# Reshaping a nanobody against a helical face of an LTXXQ motif family protein

The surface at stake is a ridge of helix. One long stretch of the target, from about Glu27 to Glu39, shows the binder a mixed face: small and greasy at Ala31, Val34 and Ala35, aromatic at Tyr32 and Tyr36, and charged at Glu27, Lys28 and Glu39. To one side lie Thr38, Ser45, Trp52, Pro53 and Asn56; to the other, a later helix offers Phe135 and Lys138. The target is an LTXXQ motif family protein from Tenacibaculum, and the sequence shown may be only one domain of it.

Target sequence: MKKTILILLTLTLFSITANAQLGKGREKIRAYKVAYLTERLNLTSKEAEKFWPLYNNYDKKRKELFLLEKKEVKNKIKESDGIDNLSNDEAKNIIKKIYNLQEAQHENRIAFQENLFKFLSPKKILLLEISEHEFNKKLMSRLREKRGFRK

The binder is a nanobody, a single antibody domain that reaches its target mainly through three loops, CDR1, CDR2 and CDR3. Residues are numbered sequentially along each chain, not by an antibody scheme. The structures and the verdicts on binding are all computed, and no experiment stands behind them.

Starting binder: QVQLVESGGGLVQAGGSLRLSCAVSGRTSSRGFDGWFRQAPGKEREFVAGILGRNGVTYVADSAKGRFTISRDNAKNSVYLQMDSLKPEDTALYYCAAFEFPPDLSLDDLIIADYWGQGTQVTVSS

Predicted starting complex, target first:
């Protein structure tokens, strides 16, 4: 129980710190991601014109749902002065809200993928999934280097 | 080595147009990405539009879609932002930026260098 709360709080703090670092260069990183994915997927001009509005909408919803999920956990634990002070009924309600938001994340992802299948090959869509994962790993690695290592 | 100089800012009435120019010197590779950013007082810098060096594919942010067009003239080593149907909320300091990619587009060498101009002011009056 206490280790689970510590892990959640650690992940939350890490996310907040990463967002703060990204906030200083957020739009630069966004521009870089646009260029990277456009080049990596070899998007034509017509494909890019369709892809980017869809991606931007998907990404906006994804971020909003992620923040709501964090708020549901953070606010309820703070209001109770710790998880040990939550009733079992309150904990059940928080868990249910988290699951509903995760379902909404899945629905958002499915809708995005369905729209991409209308004009992108499955191979490009798979390459998008791989490339986003690799981009996020590299970004997180650079943020750790900047914070803890100068060389 | 890469230097960028913006021009074309100014004061314009709402609904009007401006064309920003960015002269790029010192570039040794066509592989990369050129773009325009803007920053209004008290706000975060915003990515507005970009153009790939290799194939000229463009991106325009949702806030500017249908109103702004980015283009490049390789003979003049210049990048342009045509801004039409300007609104007061477009008032900002506009920066040109250049991002160089590694030759093989490897994630190990993910964008090593970015270069920025000094900015040009755009003011849109109502």
């Amino acid at each position: 129980m206490k280790k689970t709360i510590l892990i959640l709080l650690t992940l939350t703090l890490f996310s907040i710190t990463a967002n703060a670092q990204l906030g200083k260069g957020r739009e630069k990183i966004r521009a870089y991601k646009v260029a990277y994915l456009t080049e990596r997927l070899n998007l034509t001009s017509k494909e890019a014109e369709k892809f980017w509005p869809l991606y931007n909408n998907y990404d906006k919803k994804r971020k909003e749902l992620f923040l709501l999920e964090k708020k549901e956990v953070k606010n309820k634990i703070k209001e109770s002065d710790g998880i040990d002070n939550l009733s079992n009924d309150e904990a059940k309600n928080i868990i249910k809200k988290i699951y509903n938001l995760q379902e909404a994340q899945h629905e958002n992802r499915i809708a995005f993928q369905e729209n991409l299948f209308k004009f992108l090959s499955p191979k490009k869509i798979l390459l998008l999934e791989i490339s986003e994962h690799e981009f996020n790993k590299k970004l997180m690695s650079r943020l750790r280097e900047k914070r803890g290592f100068r060389k | 080595q890469v230097q960028l100089v913006e021009s074309g800012g100014g004061l314009v009435q709402a609904g009007g147009s401006l064309r920003l120019s960015c002269a790029v010197s010192g570039r040794t590779s066509s592989r990369g990405f050129d773009g325009w950013f803007r920053q209004a007082p008290g706000k975060e810098r915003e990515f507005v539009a970009g153009i790939l060096g290799r194939n000229g594919v463009t991106y325009v942010a949702d806030s500017a879609k249908g109103r702004f067009t980015i283009s490049r003239d390789n003979a003049k080593n210049s990048v342009y932002l045509q801004m039409d149907s300007l609104k007061p909320e477009d008032t900002a300091l506009y920066y040109c930026a250049a991002f160089e990619f590694p030759p093989d587009l490897s994630l190990d060498d993910l964008i090593i260098a970015d270069y920025w101009g000094q900015g040009t002011q755009v003011t849109v009056s109502s």

In the starting model, the binder's Phe33 (CDR1) sat against the target's Ala31 and Ala35. Arg31 (CDR1) and Arg54 (CDR2) paired with Glu39, Asp114 (CDR3) paired with Lys28, and Leu110 (CDR3) covered Tyr36, Phe135 and Lys138. Each round below altered the running best, which at first was this design.

## Round 1: F33M, V57A, D108S

This round changed one residue in each loop: F33M in CDR1, V57A in CDR2 and D108S in CDR3. Predicted affinity showed a large decline from the running best, so none was kept. Before the changes, Phe33 packed against the target's Ala31 and Ala35, Val57 lay on Thr38 and Ser45, and Asp108 used its backbone to hydrogen-bond Lys138. Afterward the model could not settle on a way for the binder to dock, so no new contacts can be read. With the changes made together, the blame cannot be divided.

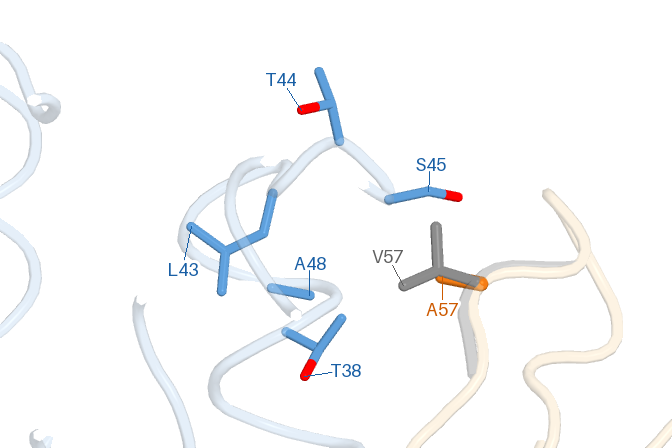
V57A in round 1, modelled on the earlier design's pose, with the old side chain in gray, the new one in orange and the target's Thr38, Leu43, Thr44, Ser45 and Ala48 in blue. Each close-up shows one of several predicted models, with close polar atoms joined by dashes; the text goes by what most predictions agree on, which may be fewer bonds.

## Round 2: T58A

T58A trimmed a CDR2 side chain. On the target it was a probable improvement, and it became part of the running best. Residue 58 made only light contact with the target's Ala48 both before and after, so its own contacts don't explain the gain. The differences lay nearby: the binder's Phe33 now reached Val34, Val57 reached Thr44 and Phe101 reached Glu39, while Leu52 let go of Ala35. A small shift in how the loops settled may be responsible.

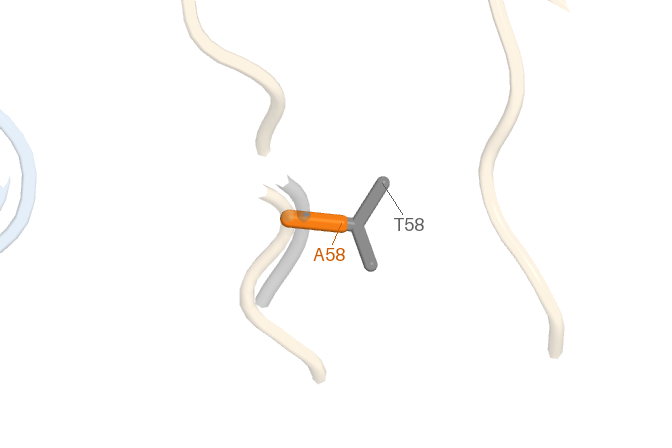
T58A in CDR2, where no target residue is close enough to be drawn.

## Round 3: D109P

D109P placed a proline in CDR3. Bearing this substitution, the binder was predicted to bind the target far less strongly, and the change was dropped. Asp109 had only brushed the target's Lys138, so little direct contact was at risk, yet the docked arrangement was lost in the model. Proline restricts the backbone, which may have kept the loop from its earlier shape.

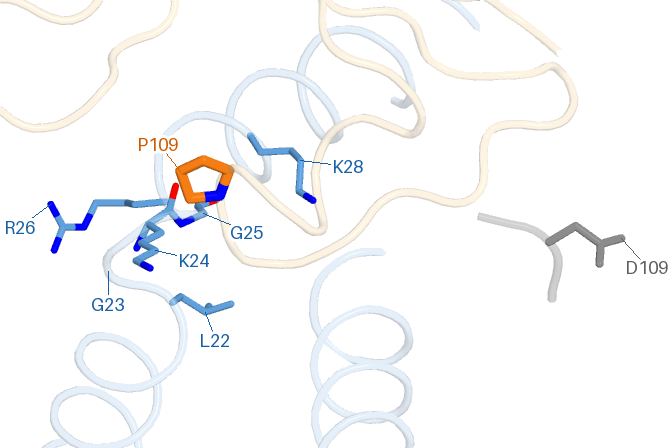
D109P modelled on the earlier design's pose, with the target's Leu22, Gly23, Lys24, Gly25, Arg26 and Lys28.

## Round 4: L107S

L107S swapped a greasy CDR3 side chain for a small polar one. The variant was expected to bind the target much less tightly than the running best, and it was set aside. Leu107 had packed against the target's Arg40 and Glu134; with serine, no dependable docking emerged. Serine is smaller and more polar, so it probably could not replace leucine's packing.

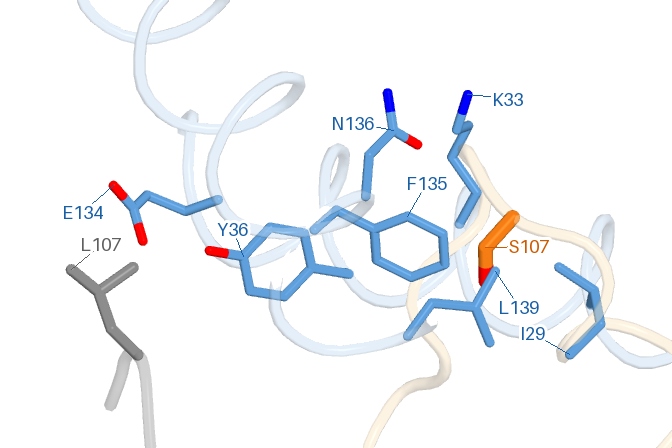
L107S modelled on the earlier design's pose, with the target's Ile29, Lys33, Tyr36, Glu134, Phe135, Asn136 and Leu139.

## Round 5: F99Y

F99Y kept the aromatic ring in CDR3 and added a hydroxyl. Versus the running best, the variant was probably the weaker binder, by a wide margin, and Phe99 stayed. That phenylalanine had rested on the target's Lys28, Ala31 and Tyr32. The tyrosine version gave no trustworthy pose. The added polar group may be poorly tolerated in this packed spot, though without a pose that remains a guess.

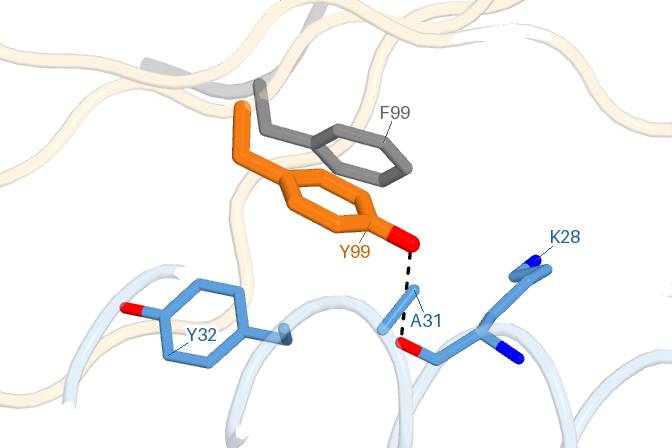
F99Y in CDR3, with the target's Lys28, Ala31 and Tyr32.

## Round 6: R54K, G56S, Y59Q

All these changes fell in CDR2: R54K, G56S and Y59Q. Predicted affinity again dropped steeply from the running best, and none was carried forward. Arg54 had paired with the target's Glu39 and hydrogen-bonded Asn42; Lys54 only grazed Glu39. Tyr59 had packed on Val34 and Trp52 and hydrogen-bonded Asn56; Gln59 kept only Trp52. Residue 56 had no steady contact either way. Losing the aromatic ring at 59 and the firm charge pairing at 54 both plausibly hurt, but the round cannot separate them.

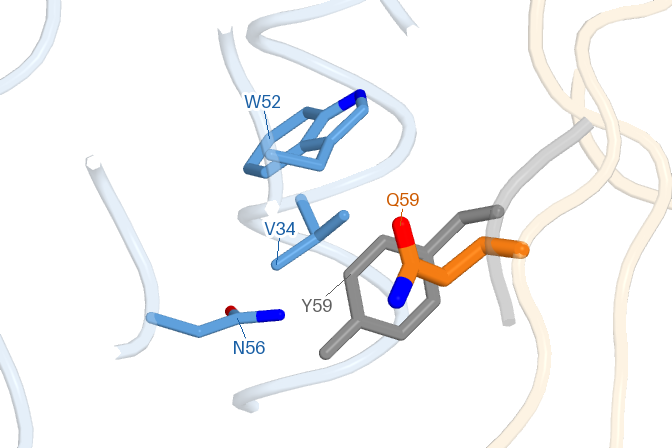
Y59Q in CDR2, with the target's Val34, Trp52 and Asn56.

## Round 7: V57L

V57L enlarged a greasy CDR2 side chain. On the target it was a probable impairment, plain rather than drastic, and valine was retained. Val57 had touched the target's Thr38, Thr44 and Ser45, but the longer leucine kept only Ser45. Elsewhere, the binder's Phe33 and Phe47 both lost Val34, and Arg54 lost its hydrogen bond to Asn42. The extra bulk probably fitted poorly here.

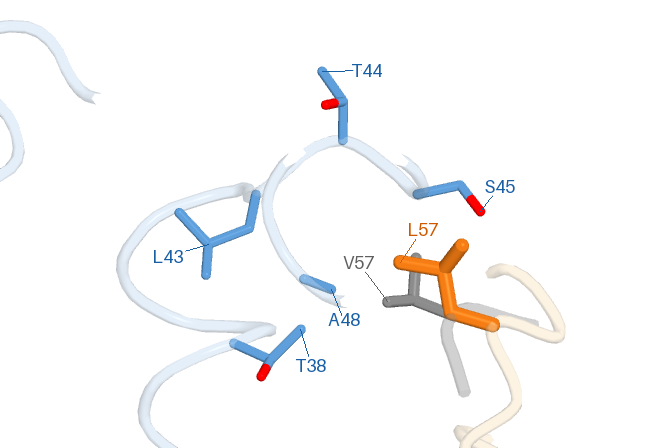
V57L in CDR2, with the target's Thr38, Leu43, Thr44, Ser45 and Ala48.

## Round 8: N55Y, Y59E, L110G

Two changes were in CDR2, N55Y and Y59E, and one in CDR3, L110G. With them, the binder was predicted to bind the target far less strongly, and the running best stood. Asn55 had lightly touched the target's Asn42 and Leu43. Tyr59 had held Val34, Trp52 and Asn56, and Leu110 had packed on Tyr36, Phe135 and Lys138. No reliable pose followed. Glutamate lacks tyrosine's ring and glycine has no side chain to pack, so either could have contributed.

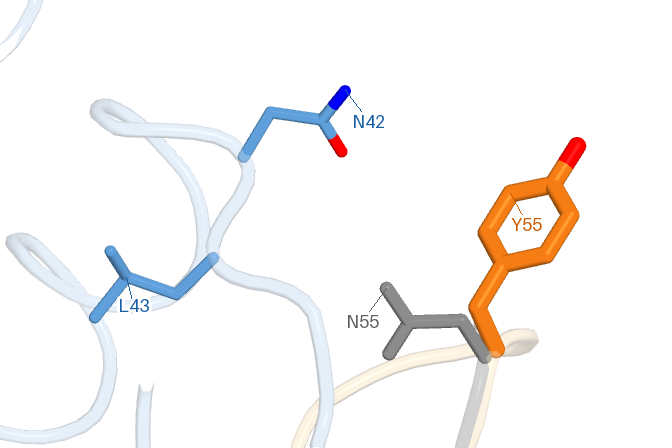
N55Y modelled on the earlier design's pose, with the target's Asn42 and Leu43.

## Round 9: V57A, F101Y, A113Y

V57A returned, now beside two CDR3 changes, F101Y and A113Y. This variant was predicted to bind the target more tightly than the running best, and all its changes were carried forward. Ala57 touched the same stretch of the target, Thr38 to Ala48, only lightly. Tyr101 kept Glu39 but gave up Ala35, and residue 113 had no steady contact before or after. Meanwhile the binder's Asn55 side chain gained a hydrogen bond to the backbone of Leu43, and Tyr59 gained one to Arg30. A smaller residue at 57 may have let CDR2 settle closer, but the credit belongs to the set.

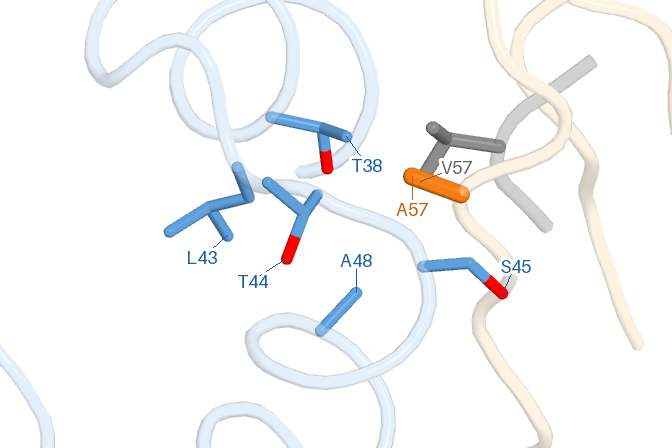
V57A in round 9, with the target's Thr38, Leu43, Thr44, Ser45 and Ala48.

## Round 10: F33R, Y59R, D114S

This round joined F33R in CDR1, Y59R in CDR2 and D114S in CDR3. Versus the running best, the variant was probably much the weaker binder, and it was discarded. Phe33 had packed on the target's Val34 and Ala35. Tyr59 had hydrogen-bonded Arg30 and Asn56, and Asp114 had paired with Lys28 and hydrogen-bonded Tyr32. No firm pose remained. Serine cannot supply aspartate's negative charge, and arginine puts a positive one against a greasy patch at 33; which mattered more is unknown.

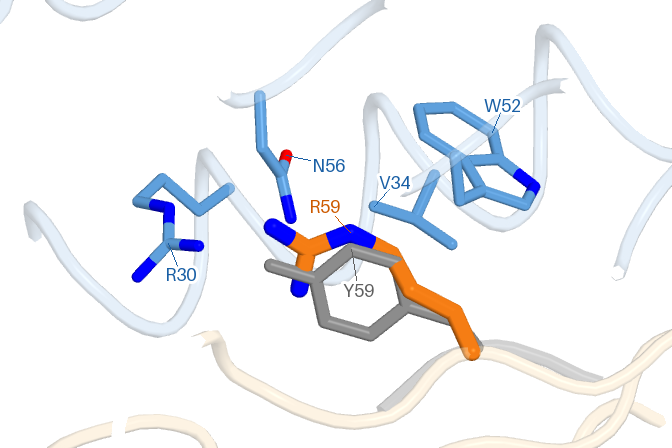
Y59R modelled on the earlier design's pose, with the target's Arg30, Val34, Trp52 and Asn56.

## Round 11: F33D, S106L, I112T

F33D altered CDR1, while S106L and I112T altered CDR3. Predicted affinity fell far below that of the running best, which was left unchanged. Here the model moved the binder to a different pose. Asp33 paired with the target's Arg144 and touched Phe149, Leu106 packed on Lys63, Phe66 and Leu67, and Thr112 hydrogen-bonded Arg147. Given up were Phe33's packing on Val34 and Ala35, Ser106's hydrogen bonds to Arg40 and Lys138, and Ile112's packing on Tyr32. The new contacts evidently did not make up for the old, but no single change can be blamed.

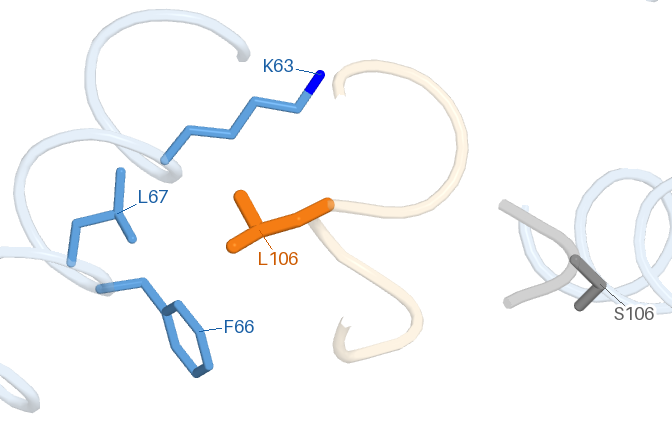
S106L, with the old binder laid onto the new pose and the target's Lys63, Phe66 and Leu67.

## Round 12: L52I

L52I exchanged one greasy CDR2 side chain for another of the same size. On the target it was a probable wash, so the change was not carried forward. Both versions packed on the target's Thr38 and Glu39. Small differences elsewhere, such as Phe33 gaining Ala31 and Asp114 losing its hydrogen bond to Tyr32, left the prediction about level. The similar size and greasiness likely explain why.

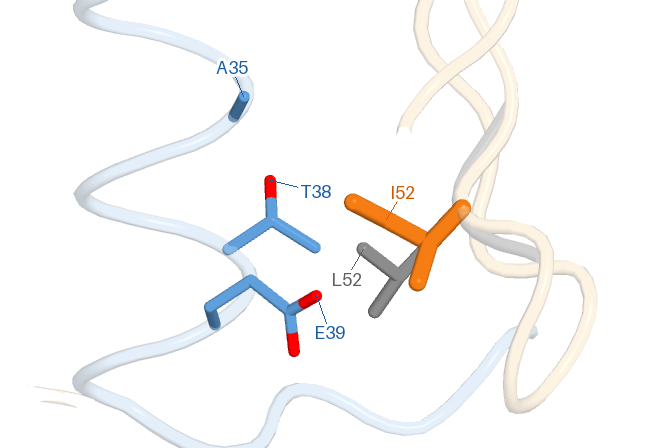
L52I in CDR2, with the target's Ala35, Thr38 and Glu39.

## Round 13: L110S

L110S tested CDR3's Leu110 by itself. Bearing this substitution, the binder was predicted to bind the target far less strongly, and leucine stayed. Leu110 had packed on the target's Phe135 and Lys138, while its backbone hydrogen-bonded Arg142. The serine version found no convincing pose, probably because so small and polar a side chain cannot replace that greasy packing.

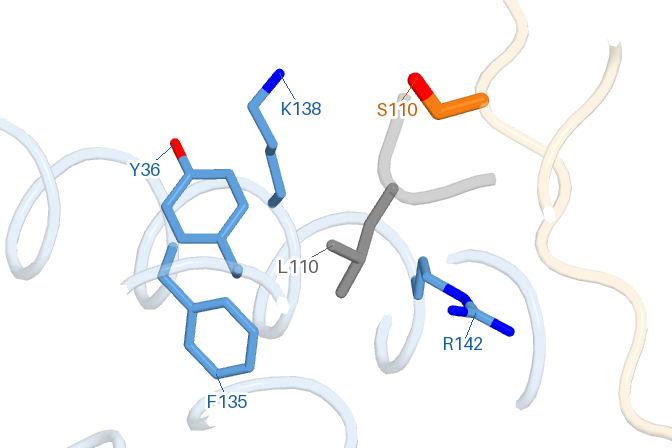
L110S modelled on the earlier design's pose, with the target's Tyr36, Phe135, Lys138 and Arg142.

## Round 14: F33G

F33G removed the CDR1 side chain altogether. The variant was predicted to bind the target much less tightly than the running best, so Phe33 remained. It had packed on the target's Val34 and Ala35, and without it the docking became unresolved. As the only change, this isolates the position: losing the bulky ring is the likely cause.

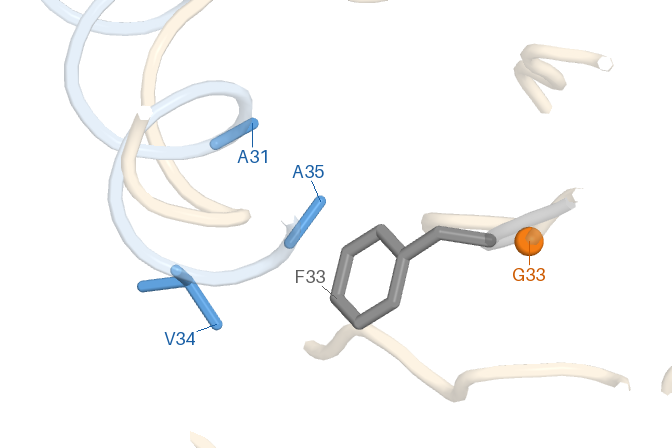
F33G modelled on the earlier design's pose, with the target's Ala31, Val34 and Ala35.

## Round 15: F33Y, L105V, D109E

F33Y made a gentler change in CDR1, joined by L105V and D109E in CDR3. Versus the running best, this was probably the weaker binder by far, and nothing was kept. Phe33 had packed on the target's Val34 and Ala35, Leu105 on Tyr36 and Glu39, and Asp109 had merely skimmed Lys138. No clear pose came back. Each change was chemically mild, and the contacts don't show which one did the harm.

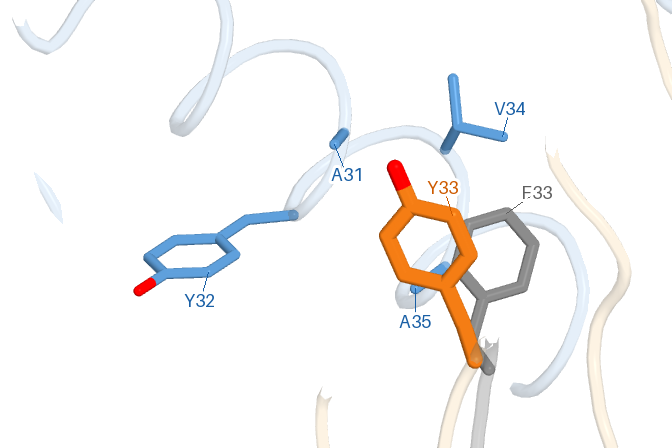
F33Y modelled on the earlier design's pose, with the target's Ala31, Tyr32, Val34 and Ala35.

## Round 16: R54Q, Y59W, I112V

R54Q and Y59W changed CDR2, and I112V shortened a CDR3 side chain. Predicted affinity declined heavily from the running best, and the changes were rejected. Arg54 had paired with the target's Glu39 and hydrogen-bonded Asn42, Tyr59 had bridged Arg30, Val34, Trp52 and Asn56, and Ile112 had packed on Tyr32. No settled pose remained. Glutamine carries no charge to pair with Glu39, which may be part of the cause.

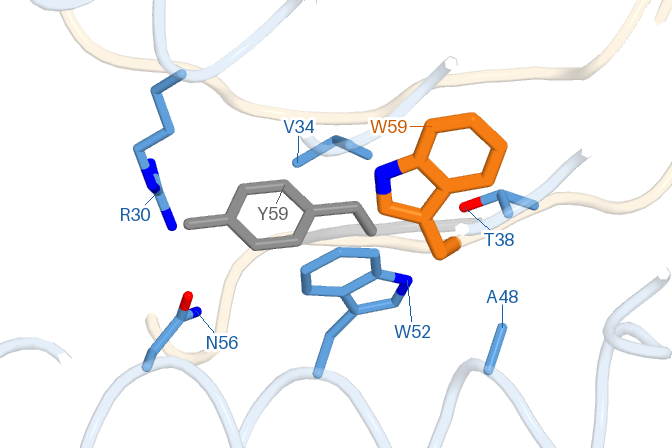
Y59W in CDR2, with the target's Arg30, Val34, Thr38, Ala48, Trp52 and Asn56.

## The design that came through

The overall best was the round 9 design, which carries T58A, V57A, F101Y and A113Y. It was predicted to bind far better than the start.

Final binder: QVQLVESGGGLVQAGGSLRLSCAVSGRTSSRGFDGWFRQAPGKEREFVAGILGRNGAAYVADSAKGRFTISRDNAKNSVYLQMDSLKPEDTALYYCAAFEYPPDLSLDDLIIYDYWGQGTQVTVSS

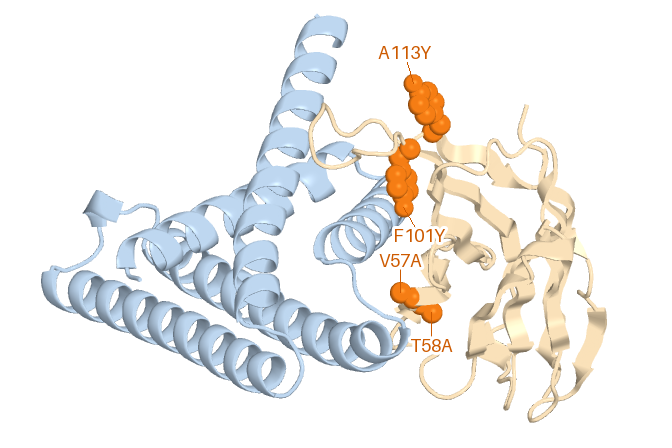
The whole final complex, with the target in pale blue, the binder in pale orange and the side chains that differ from the start as orange spheres.

## What this target wants from a binder

The predictions favor a large, greasy aromatic residue at binder position 33, against the target's Val34 and Ala35. Glycine alone failed there, and every other replacement failed in company. Phenylalanine is also favored at 99, where even tyrosine failed alone, and leucine at 107 and 110, where serine did. Position 52 appears to accept either leucine or isoleucine.

At the edge of CDR2, small looks better. Alanine at 58 helped by itself, and leucine at 57 hurt; alanine at 57 belonged to a winning set but also to a losing one, so its own worth is unproven. The same caution covers tyrosine at 101 and 113.

Charge and hydrogen bonding seem to matter around this greasy core. The models favor keeping Arg54 opposite the target's Glu39, Asp114 opposite Lys28, and Tyr59 among Arg30, Val34, Trp52 and Asn56. Replacements at these positions always failed, but always alongside other changes, so this advice is tentative. Proline at 109 is best avoided: it failed alone, even though Asp109 hardly met the target.